The target was a DUF1801 domain-containing protein from Hydrogenophaga sp. PAMC20947.

Target sequence: MTPFQSQAVAAKFASYPPEAREALLALREIAWETARSMPEVGGIEETLKWGEPAYGTKSKVGSTVRMDWKTRAPGSYALYFNCQTDLVETFRTLFPNDFVFEGNRALVFRLGETIPADSVAFCMAAAFSYHLNKKKQRSSAPRRSGR

Starting nanobody, numbered sequentially along the chain: DVQLVESGGGLVQAGGSLRLSCAASGFTFSDFDMYWGRQAPGKGREWVSGIHYEGNIKAYASSVKGRFTISRDNAKNTLYLQMNNLKPEDTALYYCVKLDDIDSDSSGRSRIYLYWGQGTQVTVSS

This is the structural model for those sequences.
């Protein structure tokens, strides 16, 4: 398990019920493993945003990923993405059957069910490189003729 | 112009293997994530696999995980799909796919486009 860098974040994870804590810790490890495989994004930092564990790139080339479990929906937990990005829309287009989606902001998981860890890692990678990819798209993609 | 040209399809018996290739041109291939999709007769298109632009992060549909391997060669602008232990339900037209948008997202959302190649037919006999 990757050590916590923030006592506040460690306390947040400790506050979850045991099953939810284990599920969110698994998502947390995917975030760290994904970021370690992406040296071009310059690492991620772990914070709390609105009381939720949050993972953003230090170099600001990515969009922040958040995760949480809510007492109002005790059987589920989620990954949250900035709703002003096209990330969740992209994931819905590419992976319509791999996730349960909530609006333009969340991938929702059920406690006790196996998650598609490689698809989750792919989604987190897209978030961590979001602005870098948008810069590449604007500079690399030709305008389509008769598109 | 973006061009995606698939090859390597064919007729194969169940349990067999095929390797698909996609030759890409008209864009900087190494800057983009790439995908394989497929369409079985009488069914909608479904995604098969995706690969990050560096080639180190890969994802698979549950129906092909453990049997198919996506890879890329950025020096050759080529995407690959190694398909092992093929089943009759893998019969489909297989497409190389590039995702892009055509509008700015500075303050509004861009429209997402999927560029699909022409496809290569894979037929798996029982």
């Amino acid at each position: 398990m990757t050590p916590f860098q923030s006592q506040a974040v460690a306390a947040k994870f400790a506050s979850y019920p045991p099953e939810a804590r284990e599920a969110l810790l698994a998502l947390r490890e995917i975030a760290w493993e994904t970021a370690r495989s992406m040296p071009e994004v310059g690492g991620i930092e772990e914070t709390l945003k609105w009381g939720e564990p949050a993972y953003g790139t230090k170099s600001k080339v990515g969009s922040t990923v958040r995760m949480d479990w809510k007492t109002r929906a005790p059987g589920s937990y989620a990954l949250y993405f900035n709703c002003q990005t096209d990330l969740v829309e992209t994931f819905r287009t590419l992976f319509p059957n791999d996730f349960v989606f909530e609006g333009n902001r969340a991938l929702v998981f059920r406690l006790g069910e196996t998650i598609p860890a490689d698809s989750v890692a792919f989604c987190m990678a897209a978030a961590f490189s979001y602005h870098l990819n948008k810069k590449k798209q604007r500079s690399s993609a030709p305008r389509r003729s008769g598109r | 112009d973006v061009q995606l040209v698939e090859s390597g399809g064919g007729l194969v018996q169940a349990g067999g293997s095929l390797r698909l290739s996609c030759a890409a041109s008209g864009f900087t291939f190494s800057d983009f994530d790439m995908y394989w999709g497929r369409q079985a007769p009488g069914k909608g298109r479904e995604w098969v696999s995706g690969i990050h632009y560096e080639g180190n992060i890969k994802a698979y549909a549950s129906s092909v995980k453990g049997r198919f391997t996506i890879s890329r060669d950025n020096a050759k602008n080529t995407l690959y799909l190694q398909m092992n232990n093929l089943k009759p339900e893998d019969t489909a037209l297989y497409y190389c796919v590039k995702l892009d948008d055509i509008d700015s997202d500075s303050s509004g959302r861009s429209r997402i486009y999927l560029y699909w190649g022409q496809g290569t037919q894979v037929t798996v006999s029982s």

All structures and binding outcomes described here were computed predictions, not experimental measurements.

## Variant 1: Y35G and D105L

Together, Y35G in CDR1 and D105L in CDR3 were predicted to be very harmful. In the starting nanobody, Tyr35 rested against the target's Leu94 and Phe122, while Asp105 only grazed target Arg138. The variant could not be placed on the target with confidence. Removing an aromatic ring from a hydrophobic contact was the likelier cause, although the two mutations were not separated.

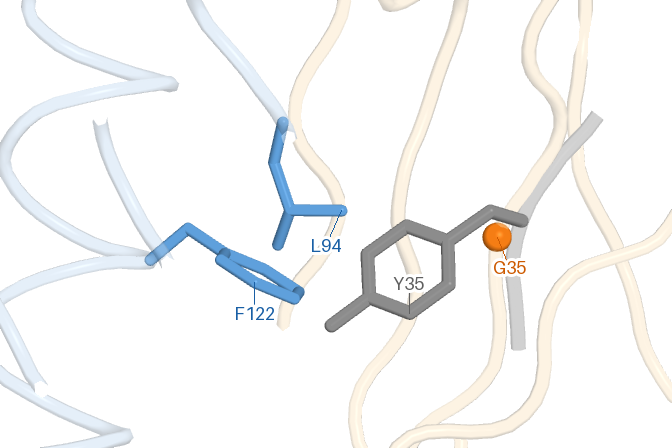
Y35G beside target Leu94 and Phe122, with the old side chain in gray, the new in orange and target residues in blue. Dashes in these pictures mark polar contacts in a single prediction; the discussion ignores those that don't recur across predictions.

## Variant 2: F32Y, Y53F and D105P

The combination of F32Y, Y53F and D105P underperformed the parent sequence in silico. In CDR2, Tyr53 had hydrogen-bonded to the target's Glu40; phenylalanine, lacking the hydroxyl, lay against target Ser129 and Asn133 instead. In CDR1, Tyr32 kept the contact with target Gln137 but not Ser140, and Pro105 made no lasting contact. The missing hydrogen bond was a plausible cost.

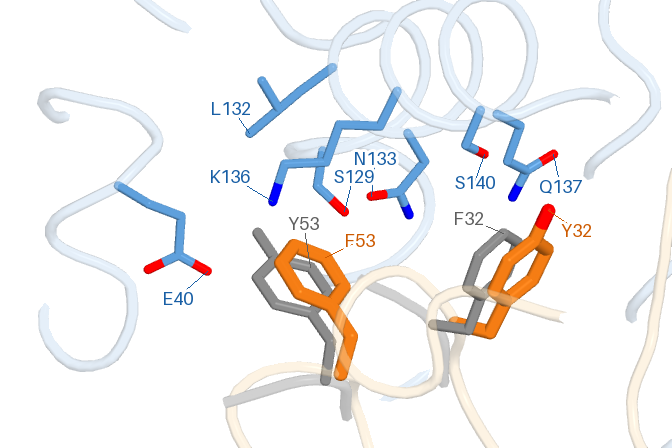
Y53F and F32Y near target Glu40, Ser129, Asn133, Gln137 and Ser140.

## Variant 3: F32Y and Y115S

Paired with Y115S in CDR3, F32Y gave a variant that ranked higher and became the parent sequence. Tyr32 again touched the target's Gln137 without Ser140, and Ser115 gave up a faint contact with target Arg144. Neither change explained the gain directly. It may have come from subtle repositioning, since the nanobody's Tyr53 now reached target Asn133 and its Ile112 reached target Thr93.

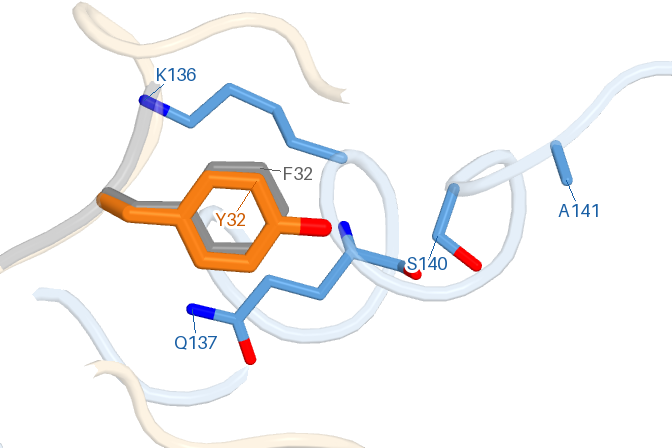
F32Y beside target Lys136, Gln137 and Ser140.

## Variant 4: L99Y and S110N

Two CDR3 mutations, L99Y and S110N, ranked far lower than the parent sequence. Leu99 had leaned on the target's Thr90, whereas the longer tyrosine hydrogen-bonded to target Asp86 and Lys134 and met Gln137. Asn110 stayed peripheral. Across the interface, the backbone of framework Tyr60 lost its hydrogen bond to target Asp118, suggesting that the new contacts came at the expense of the overall fit.

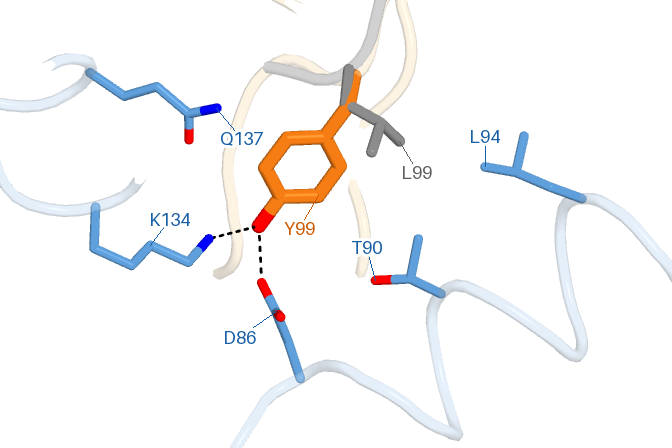
L99Y among target Asp86, Thr90, Lys134 and Gln137.

## Variant 5: I112T

On its own, I112T in CDR3 was predicted to be strongly harmful. Ile112 had spread across the target's Asp86, Glu89, Thr90 and Thr93. Threonine hydrogen-bonded to Asp86 and Thr90 instead, while the nanobody lost the Tyr60 bond to target Asp118 and the Ile57 contact with target Ala125. Even this polar surface apparently preferred nonpolar cover, perhaps because exposed hydrogen bonds largely replace those already made with water.

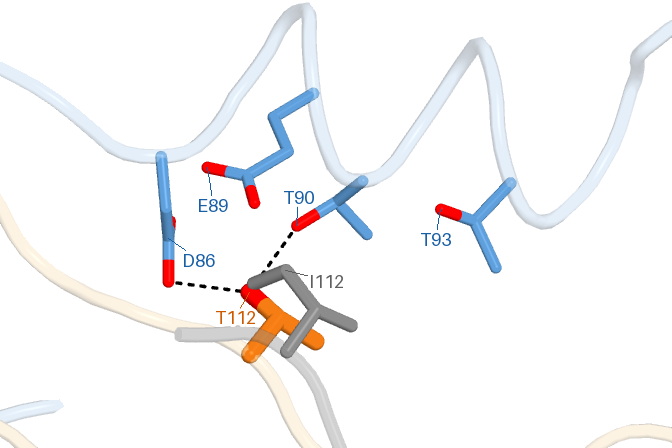
I112T against target Asp86, Glu89, Thr90 and Thr93.

## Variant 6: H52S and S110I

The variant carrying H52S in CDR2 and S110I in CDR3 underperformed badly in silico, and no reliable binding arrangement emerged. His52 had only brushed the target's Met38, Glu40 and Phe122, and Ser110 had scarcely reached target Glu89. Such light contacts did not account for the result; either residue may have mattered for the shape of its loop.

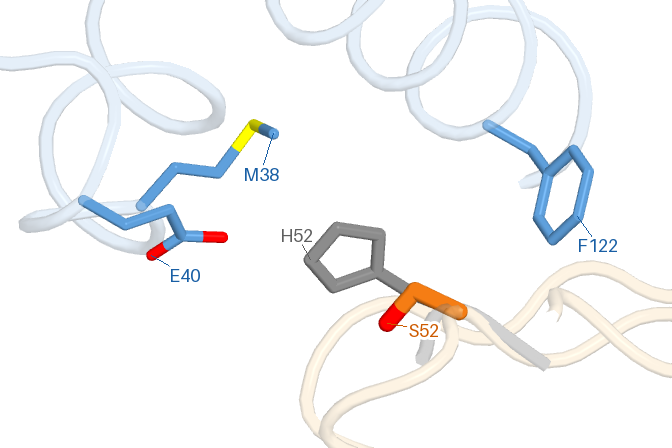
H52S near target Met38, Glu40 and Phe122.

## Variant 7: Y53F

Tested alone, Y53F ranked much lower. Tyr53 had hydrogen-bonded to the target's Glu40 while its ring lay against Glu40, Ser129 and Asn133. Phenylalanine kept only glancing contacts there. Because the two side chains differ by a single hydroxyl, the bond to the carboxylate appeared to hold the whole ring in place.

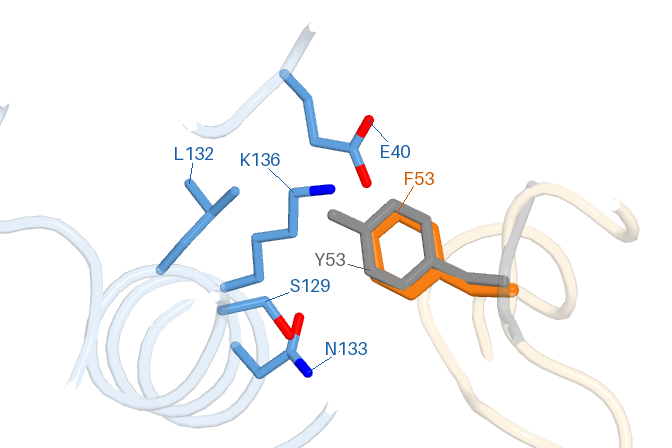
Y53F among target Glu40, Ser129, Asn133 and Lys136.

## Variant 8: Y35I

Y35I was predicted to be markedly harmful. Isoleucine still touched the target's Leu94 and Phe122, but missed Phe95, which Tyr35 had reached in the parent sequence. The nanobody shifted, gaining polar contacts through Arg109 and Ser110 while Ile57, Leu99 and Ile112 lost their contacts with target Phe122, Thr90 and Glu89, respectively. Hydrophobicity alone seemed insufficient at position 35, consistent with the glycine variant: the size and flat shape of tyrosine probably mattered.

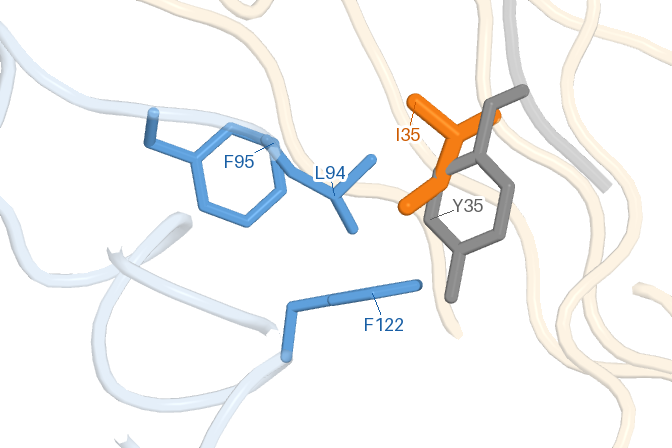
Y35I beside target Leu94, Phe95 and Phe122.

## Variant 9: D101S

With D101S in CDR3, the nanobody outperformed the parent sequence in silico, and the mutation was kept. Asp101 had formed a salt bridge to the target's Lys134 in the starting design, close to the like charge of target Asp86, but by now merely skimmed target Gln137. Serine hydrogen-bonded to Lys134, and the nanobody's Asp103 gained a salt bridge to target Arg138. A neutral side chain could plausibly engage the lysine without being repelled by Asp86.

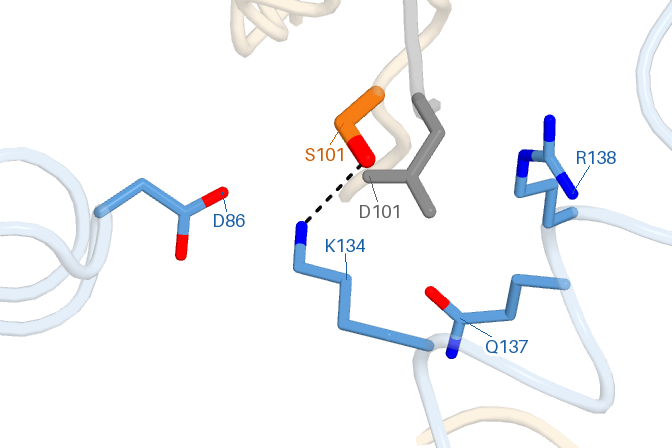
D101S near target Asp86, Lys134, Gln137 and Arg138.

## Variant 10: I102E, D103N and I112L

Three CDR3 mutations, I102E, D103N and I112L, together ranked lower. Asn103 gave up the salt bridge to the target's Arg138, and Ser101 lost its hydrogen bond to target Lys134. Glu102 was as marginal as the isoleucine it replaced, while Leu112 still covered target Asp86 and Glu89 and added Thr90. The lost polar contacts offered a possible explanation, but no single mutation could be blamed.

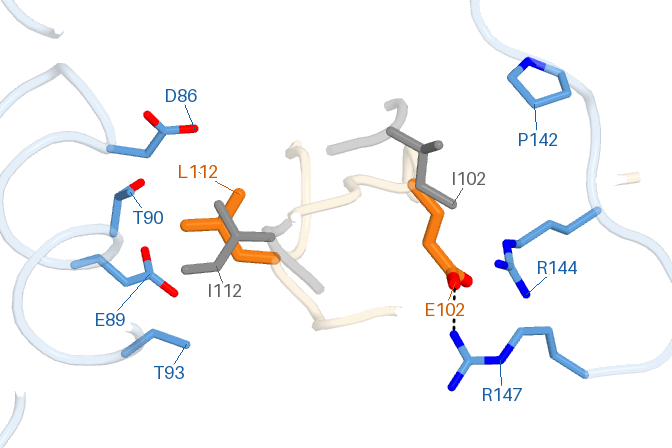
I112L and I102E with target Asp86, Glu89, Thr90, Arg144 and Arg147.

## Variant 11: H52W

The single mutation H52W underperformed by a wide margin in silico. Where histidine had made only light contacts, tryptophan pressed against the target's Met38, Phe122, Ala125 and Ala126. Its nanobody neighbor Tyr53, however, no longer lay against target Glu40, Ser129 or Asn133. The larger ring seemed to displace a more valuable contact. Taken with the serine variant, this suggested that histidine was about the size this position could use.

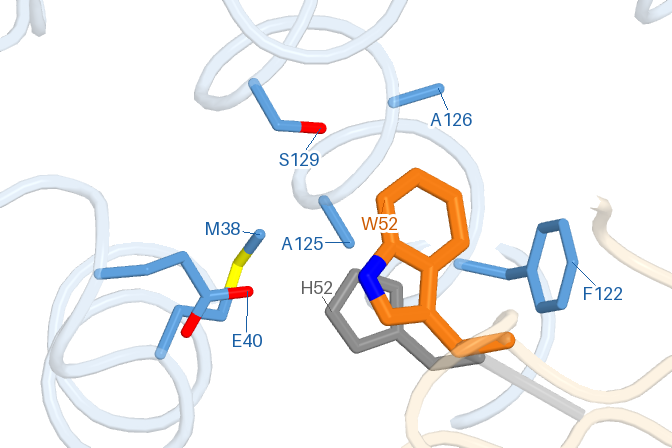
H52W among target Met38, Phe122, Ala125 and Ala126.

## Variant 12: D31E, I51E and N56G

Combining D31E in CDR1 with I51E and N56G in CDR2 was predicted to be highly harmful. Glu31 kept the contact with the target's Lys136 and added a backbone hydrogen bond, but Gly56 lost the bond that asparagine had made to the backbone of target Ser37. Glu51 hardly met the target, and its charge may have disturbed a position that usually faces the nanobody core. The nanobody moved, bringing His52 closer to the target while Tyr32 and Tyr53 lost contacts.

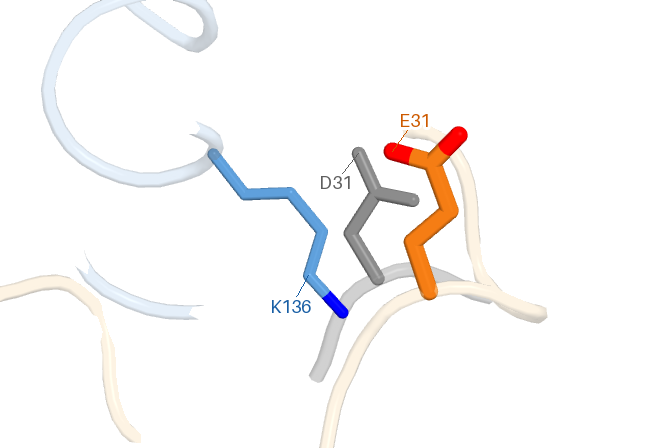
D31E beside target Lys136.

## Variant 13: D31Y, S101R and D103Q

D31Y, S101R and D103Q were jointly predicted to be helpful, and all three entered the parent sequence. Tyr31 extended the contact with the target's Lys136 to Ser140 and made a backbone hydrogen bond to Gln137. Arg101 traded serine's bond to target Lys134 for a salt bridge with Asp86, and the nanobody's Arg109 bonded to the backbone of target Cys83. Gln103 lost the salt bridge to target Arg138, which was therefore dispensable here. Arginine fitted the idea that position 101 responded to Asp86, though its contribution was not isolated.

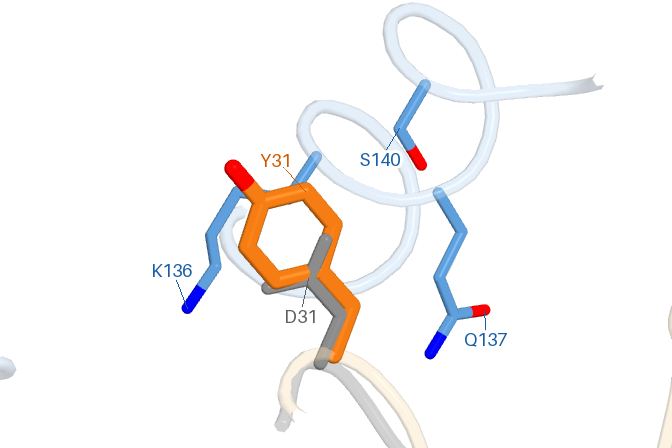
D31Y beside target Lys136, Gln137 and Ser140.

## Variant 14: I57H

I57H in CDR2 ranked lower than the parent sequence. Ile57 had nestled against the target's Met38 and Phe122. Histidine kept Phe122, left Met38, reached Thr34 and Ala125, and hydrogen-bonded to Ser37. Meanwhile, the nanobody's Trp47 lost its hydrogen bond to target Asp98, and Ala59 and Tyr60 lost their hold on target Asp118. The polar ring apparently gained local contacts by unseating the adjoining framework.

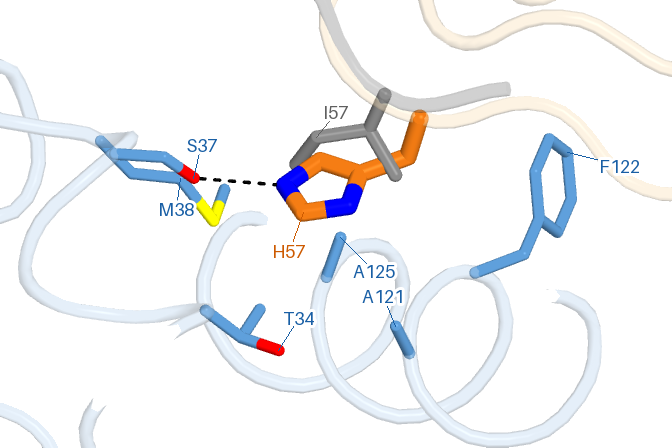
I57H among target Thr34, Ser37, Met38, Phe122 and Ala125.

## Variant 15: D33G

D33G in CDR1 was predicted to be severely harmful. Asp33 had sat against the target's Phe122, and glycine made no persistent contact. Although aspartate is an unusual partner for an aromatic ring, removing it may have left a gap or made the loop too flexible.

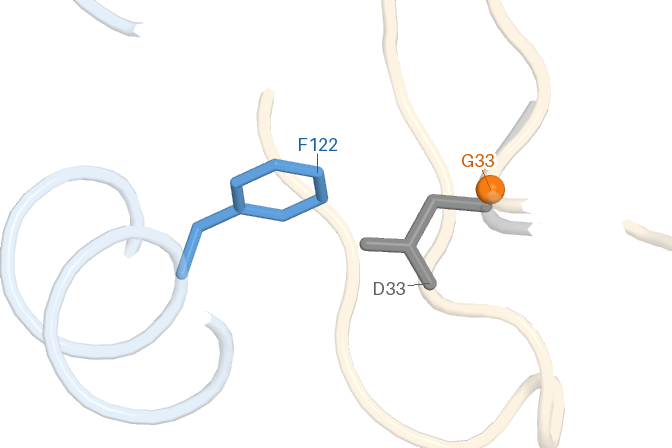
D33G beside target Phe122.

## The final design and the target's preferences

Variant 13 was the best design. It carried D31Y, F32Y, D101R, D103Q and Y115S relative to the start, ranked far higher, and had a confidently predicted interface.

Final sequence: DVQLVESGGGLVQAGGSLRLSCAASGFTFSYYDMYWGRQAPGKGREWVSGIHYEGNIKAYASSVKGRFTISRDNAKNTLYLQMNNLKPEDTALYYCVKLDRIQSDSSGRSRIYLSWGQGTQVTVSS

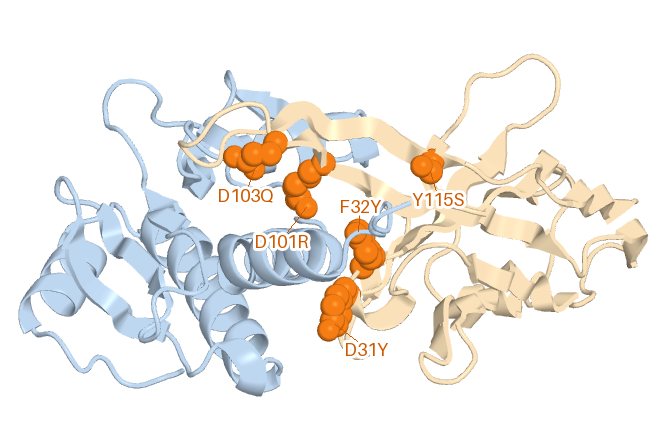
The final complex, with the target in pale blue, the nanobody in pale orange and side chains that differ from the start as orange spheres.

The predictions favored close cover of the target's hydrophobic Met38, Leu94, Phe95 and Phe122. The nanobody supplied it with aromatic Tyr35 and Trp47, aliphatic Ile57, and the side chain of Asp33. In CDR3, nonpolar Leu99, Ile112 and Leu114 covered the target stretch from Asp86 to Thr93.

Among polar contacts, the predictions favored the Tyr53 hydroxyl on target Glu40 and a neutral or positive residue at nanobody position 101, near target Asp86. The best design also held target Asp118 through Tyr60 and Lys65, bonded Asn56 to target Ser37, and laid Tyr31 and Tyr32 along target Lys136, Gln137 and Ser140.

The predictions disfavored shrinking nanobody positions 33 and 35, enlarging His52, removing the Tyr53 hydroxyl, and placing threonine at 112 or histidine at 57. Above all, they argued against adding local hydrogen bonds or bulk that loosened established contacts elsewhere.